Mutating a minibinder against a Pseudomonas pilin

The target was the major type 1 subunit fimbrin (pilin) from Pseudomonas.

Target sequence: MKKLLAIVLLASSSSAVFAAPDAQINITGKVIEGTCTIDGTGTGTKQIDVPLNSVMASAFTAPGAIDNGRKSFDIKLTNCPDATTTLKWDASANVDGATGTLKNTASGTNAQVQLFKSDGTTPVNLASDPGVSFTGTSQTFTYVAKYYAKTTPVTGGALSTYSYIYLTYQ

Starting minibinder sequence: MKKKKKKRKIAFIYFYAPDSDSLAQMIKNFDQIAKDFAKLLYDYLDDPEEAEQQLEEFQESFEEFQKGKGKKFYLLRKSQ

Every effect reported here rests on how a structure prediction model rated the interface, so structures and outcomes alike were computed, not measured.

The first candidate changed binder Phe15 to Ile, a large predicted loss. Phe15 sat in the binder's interface strand and filled a hydrophobic pocket that included target Val50, Phe73, Trp89, Leu102 and Val113. With Ile, the binder could not be placed reliably. A smaller, beta-branched side chain probably could not fill the space of the ring. The starting design remained the parent sequence.

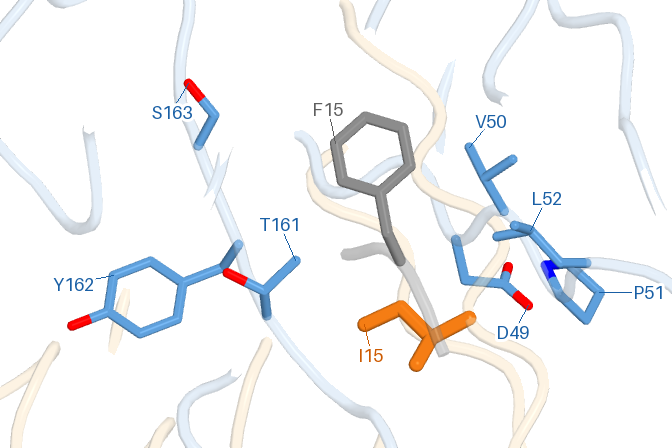
Binder Phe15 to Ile, overlaid on the parent's pose, with the old side chain gray, the new one orange and target residues, including Val50, Leu52 and Thr161, blue. Only one of the repeated predictions is pictured each time, with dashes for its possible hydrogen bonds; only those that persist from model to model count as bonds in the text.

Changing binder Lys7 to Tyr and Phe15 to Tyr was strongly disfavored by the calculation. Lys7, in a loop, had only grazed target Thr35 and Tyr169, so the pocket residue was the likelier cause: Tyr15 would bring a hydroxyl among largely nonpolar side chains. No dependable complex emerged to support this inference, and both mutations were dropped.

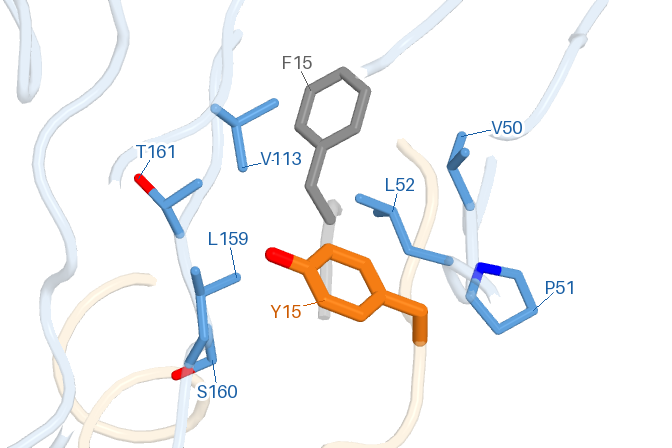
Binder Phe15 to Tyr, overlaid on the parent's pose near target Val50, Leu52 and Val113.

Ser22 to Trp, in the binder's first helix, gave a predicted gain. Ser22 had touched target Ala158 and hydrogen-bonded to the backbone of Leu159, whereas Trp22 found no lasting partner. Elsewhere, binder Tyr14 and Ser20 gained contacts with target Thr161 and Ala158, while binder Arg8 and Lys9 lost packing against Thr168 and Leu167. These exchanges did not clearly explain the gain. The candidate became the parent sequence.

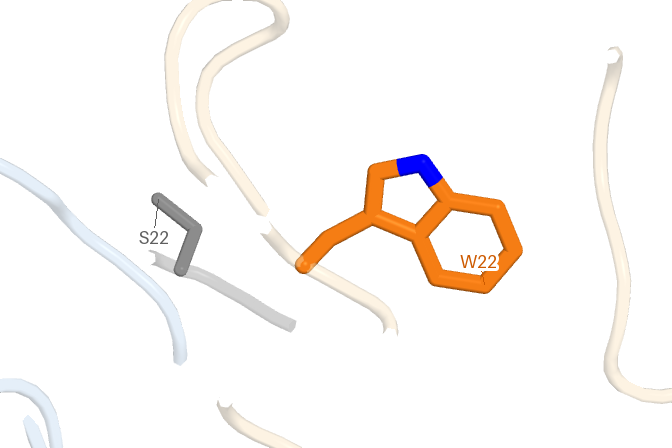
Binder Ser22 to Trp, with the old binder overlaid on the new pose and no target residue near enough to draw.

The next candidate returned binder Trp22 to Ser and changed Ser61 to Asp, and it was a poorer predicted binder. Ser22 recovered its old contacts. In the second helix, where Ser61 had lacked a steady partner, Asp61 touched target Gly42 and hydrogen-bonded to Thr43 and Gly44. Extra hydrogen bonds thus did not guarantee improvement. Losing Trp22 plausibly undid the earlier gain, and the parent sequence was kept.

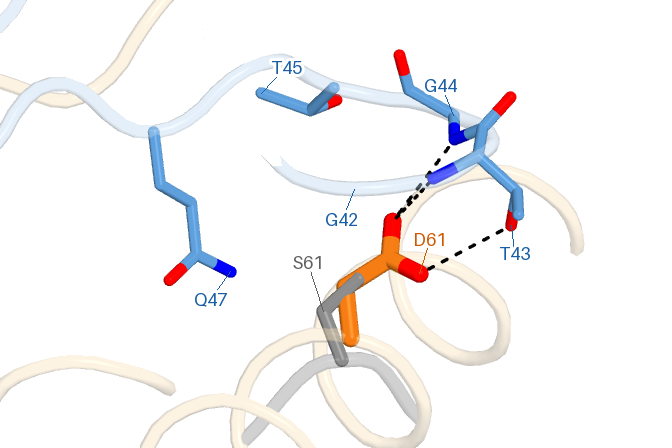
Binder Ser61 to Asp near target Gly42, Thr43 and Gly44, with the old binder overlaid on the new pose.

Together, binder Ala11 to Ile and Ile33 to Arg were predicted to weaken binding greatly. Ala11, in the strand, had nestled against target Ile38, Lys46 and Ile165, while Ile33, in the first helix, lay against Tyr162. The candidate had no trustworthy placement and was discarded. Crowding at position 11, a charge replacing hydrophobic packing at 33, or both could have been responsible.

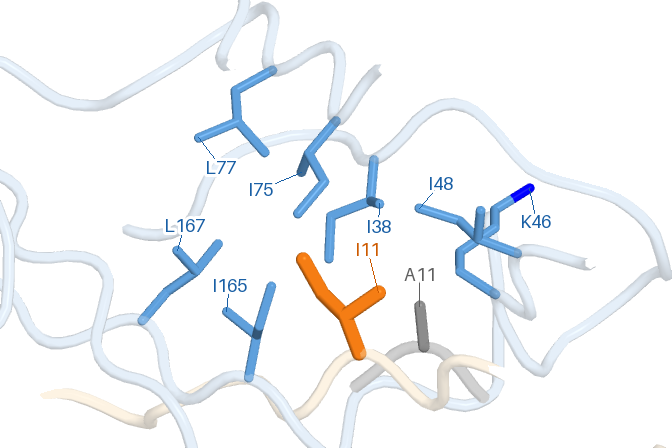
Binder Ala11 to Ile among target Ile38, Lys46, Ile48 and Ile165.

Binder Arg8 to Leu with Tyr14 to Ser was predicted to be helpful. Loop residue Arg8 had held no steady contact, but Leu8 rested against target Tyr166, a suitable surface for a nonpolar side chain. Ser14 gave up the tyrosine's contacts with target Ser160 and Thr161 yet kept the backbone hydrogen bonds to Ile48 and Val50, suggesting that this strand position mattered mainly for its backbone. Neither mutation could be credited alone, and both entered the parent sequence.

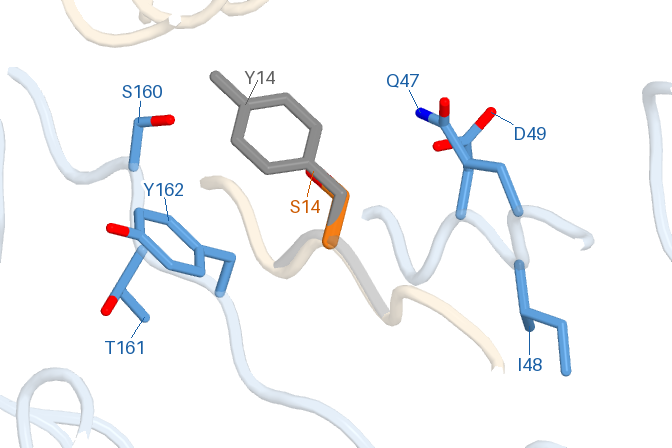
Binder Tyr14 to Ser near target Gln47, Ile48, Ser160 and Thr161.

Pairing binder Lys5 to Tyr with Ala11 to Ile brought a large predicted loss. Lys5, in the N-terminal loop, had no regular contact to lose, whereas Ala11 had sat against target Ile38 and Ile165. The complex was too uncertain to interpret, but a second loss involving Ile11 cast suspicion on its bulk. The parent sequence stood.

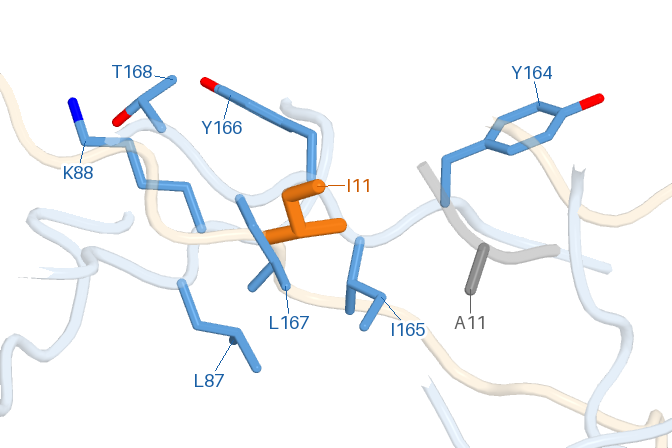
Binder Ala11 to Ile, overlaid on the parent's pose near target Tyr164, Ile165 and Tyr166.

Combining binder Lys5 to Tyr with Phe65 to Tyr produced a better predicted binder. Unlike the lysine, Tyr5 settled against target Thr168. In the second helix, Phe65 had leaned on target Gln47, while Tyr65 only brushed Thr41 and Gln47. The new ring contact at position 5 offered a plausible explanation, although neither mutation was tested alone. Both were carried forward.

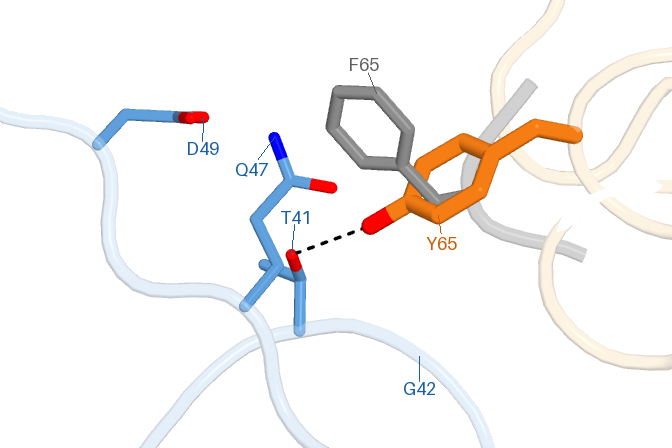
Binder Phe65 to Tyr near target Thr41, Gln47 and Asp49.

Binder Phe12 to Met and Asn29 to Glu were jointly predicted to be very harmful. Phe12, in the strand, had contacted target Gln47, Tyr162 and Tyr164, and Asn29, in the first helix, had hydrogen-bonded to Thr105. Met lacks a flat ring to set against the tyrosines, and Glu replaces a neutral amide with a charge. Either might explain why no convincing complex formed, and neither was kept.

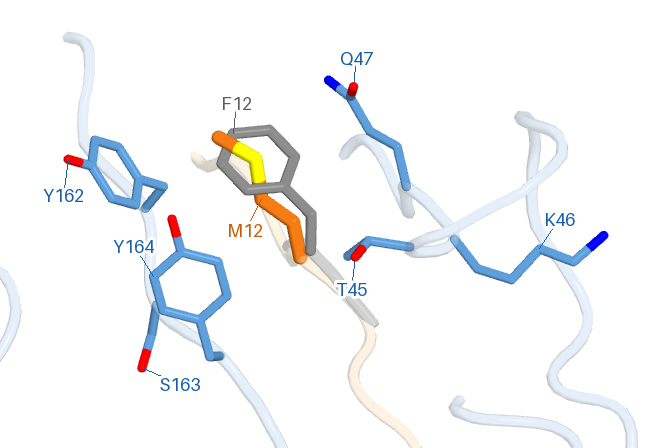
Binder Phe12 to Met beside target Gln47, Tyr162 and Tyr164.

On its own, binder Ala17 to Val was predicted to weaken binding sharply. Ala17 lay in the loop just past the strand and shared a backbone hydrogen bond with target Leu159. Valine could in principle keep that bond, but branching so near the backbone may have disturbed the local fit. The candidate could not be positioned with confidence and was set aside.

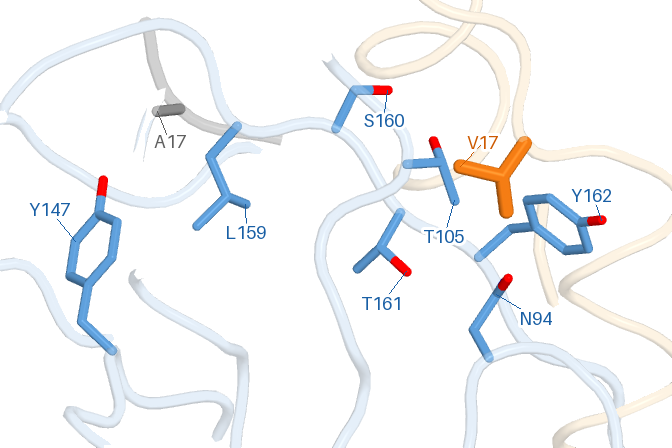
Binder Ala17 to Val, overlaid on the parent's pose near target Tyr147, Leu159 and Ser160.

Binder Ser61 to Asp, tried alone, was predicted to be harmless but no improvement. Ser61 in this parent hydrogen-bonded to the backbone of target Thr43, and Asp61 bonded to Thr43 and the Gly44 backbone. This target loop seemed to accept either small polar residue, which supported blaming the earlier paired loss on the removal of Trp22. Ser61 stayed.

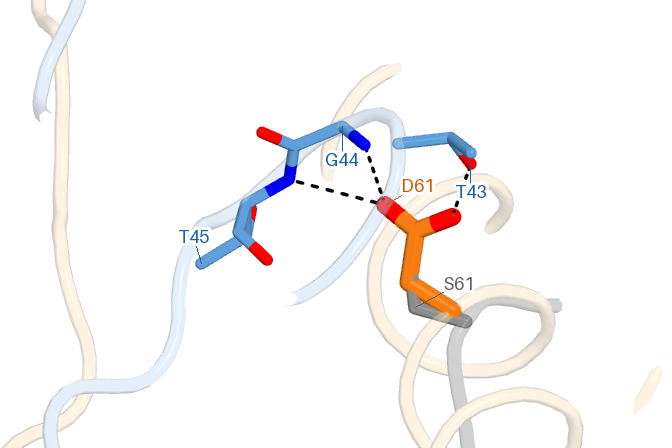
Binder Ser61 to Asp beside target Thr43, Gly44 and Thr45.

Mutating binder Ala17 to Met left predicted binding about the same. Met17 kept the backbone bond to target Leu159 and added packing against Tyr147 and Leu159. Nearby contacts shifted, with binder Pro18 trading target Asn53 and Ser54 for Pro51, perhaps offsetting any benefit. Since the longer Met was tolerated, valine's problem was probably its branching rather than its size. The parent sequence retained Ala17.

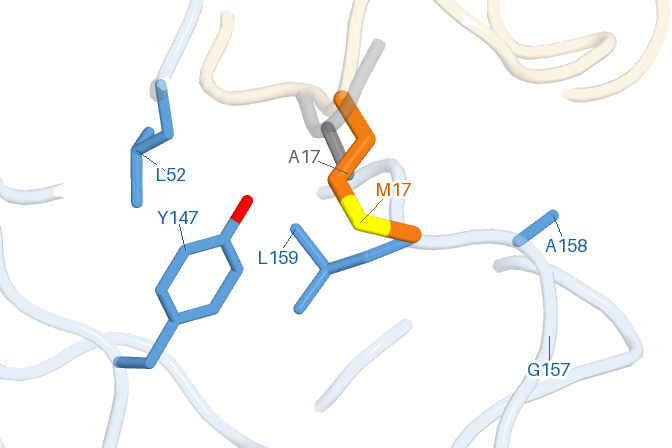
Binder Ala17 to Met near target Leu52, Tyr147 and Leu159.

With binder Phe15 to Tyr and Asp36 to Val, the candidate was a far poorer predicted binder. Asp36, in the first helix, had touched target Ala93 and Tyr162 and made a hydrogen bond to the latter that a valine side chain cannot supply. Tyr15 again added a hydroxyl to the ring that had occupied the hydrophobic pocket. No reliable arrangement was found, and the pair was rejected without either effect being isolated.

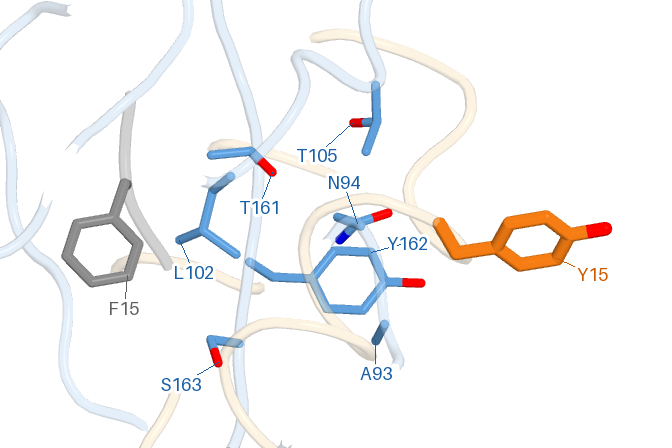
Binder Phe15 to Tyr, overlaid on the parent's pose near target Leu102, Thr161 and Tyr162.

Binder Ala11 to Ile with Ser61 to Asp was heavily disfavored by the calculation. Ile11 kept the backbone bond to target Ile165 and the packing against Ile38 and Ile165, and it also reached Ile48. Asp61 bonded to the backbone of target Gly44 and Thr45. These contacts showed no obvious defect, but Asp61 alone had been neutral in the same parent, which implicated Ile11. The space among the target's isoleucines was probably too tight for it. Neither mutation was adopted.

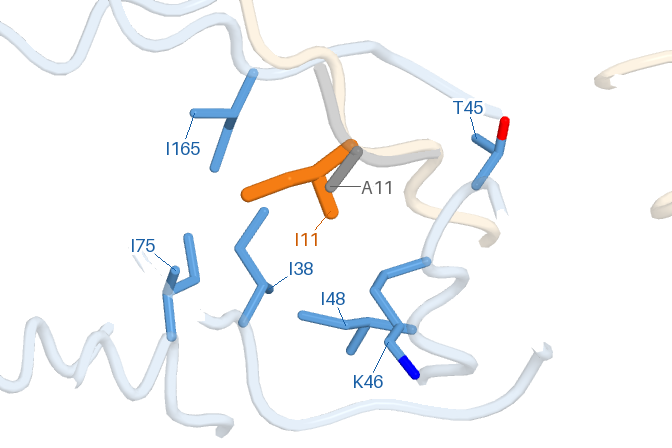
Binder Ala11 to Ile among target Ile38, Ile48, Ile75 and Ile165.

Changing binder Tyr5 to Phe and Tyr16 to Met led to a large predicted loss. Tyr5 had rested on target Thr168. Tyr16, at the strand's end, had lain against target Asp49, Pro51 and Ser160 while its backbone paired with Val50 and Leu52. Removing that ring seemed more disruptive than removing a hydroxyl at position 5, but without a credible complex or separate tests this remained an inference. The parent sequence was unchanged.

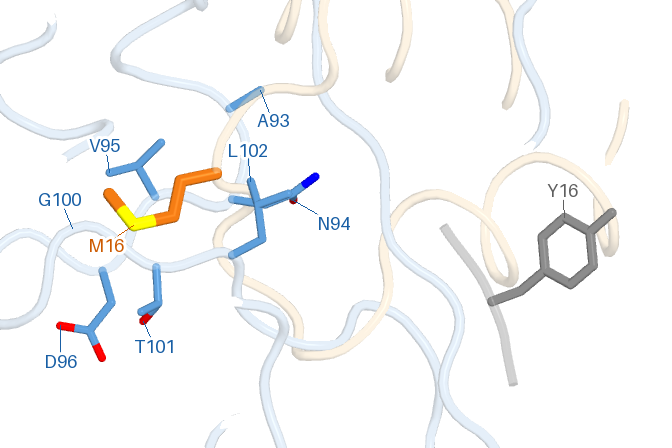
Binder Tyr16 to Met, overlaid on the parent's pose near target Asn94, Val95 and Leu102.

The best design overall carried Lys5 to Tyr, Arg8 to Leu, Tyr14 to Ser, Ser22 to Trp and Phe65 to Tyr. It was a far better predicted binder than the starting design, with a confidently modelled interface.

Final sequence: MKKKYKKLKIAFISFYAPDSDWLAQMIKNFDQIAKDFAKLLYDYLDDPEEAEQQLEEFQESFEEYQKGKGKKFYLLRKSQ

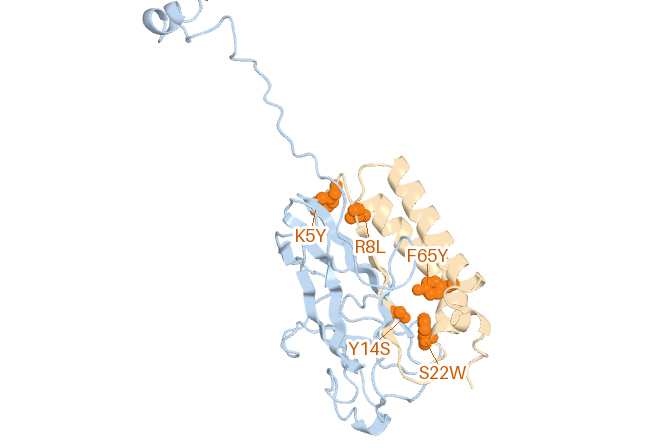
The whole final complex, with the target pale blue, the binder pale orange and the side chains that differ from the start as orange spheres.

The predictions favored a binder whose strand, residues 9 to 16, paired through its backbone with target Lys46 to Leu52 on one side and Thr161 to Leu167 on the other. Along it they favored a small Ala at 11 and Phe at 15 in the hydrophobic pocket, with the untested Ile13 packed between them against target Ile48 and Trp89. Aromatic rings at binder positions 12 and 16 appeared worth keeping, as did Asn29, Ile33 and Asp36 against target Thr105 and Tyr162, although that evidence came only from paired mutations.

Around this core, the calculation preferred binder Trp22, which touched target Asp49 in the final model, along with Leu8 paired with Ser14 and Tyr5 paired with Tyr65. It accepted Ser or Asp at 61 and Ala or Met at 17. The clearest things to avoid, according to the predictions, were beta-branched replacements at 11, 15 and 17, and probably a hydroxyl on the ring at 15.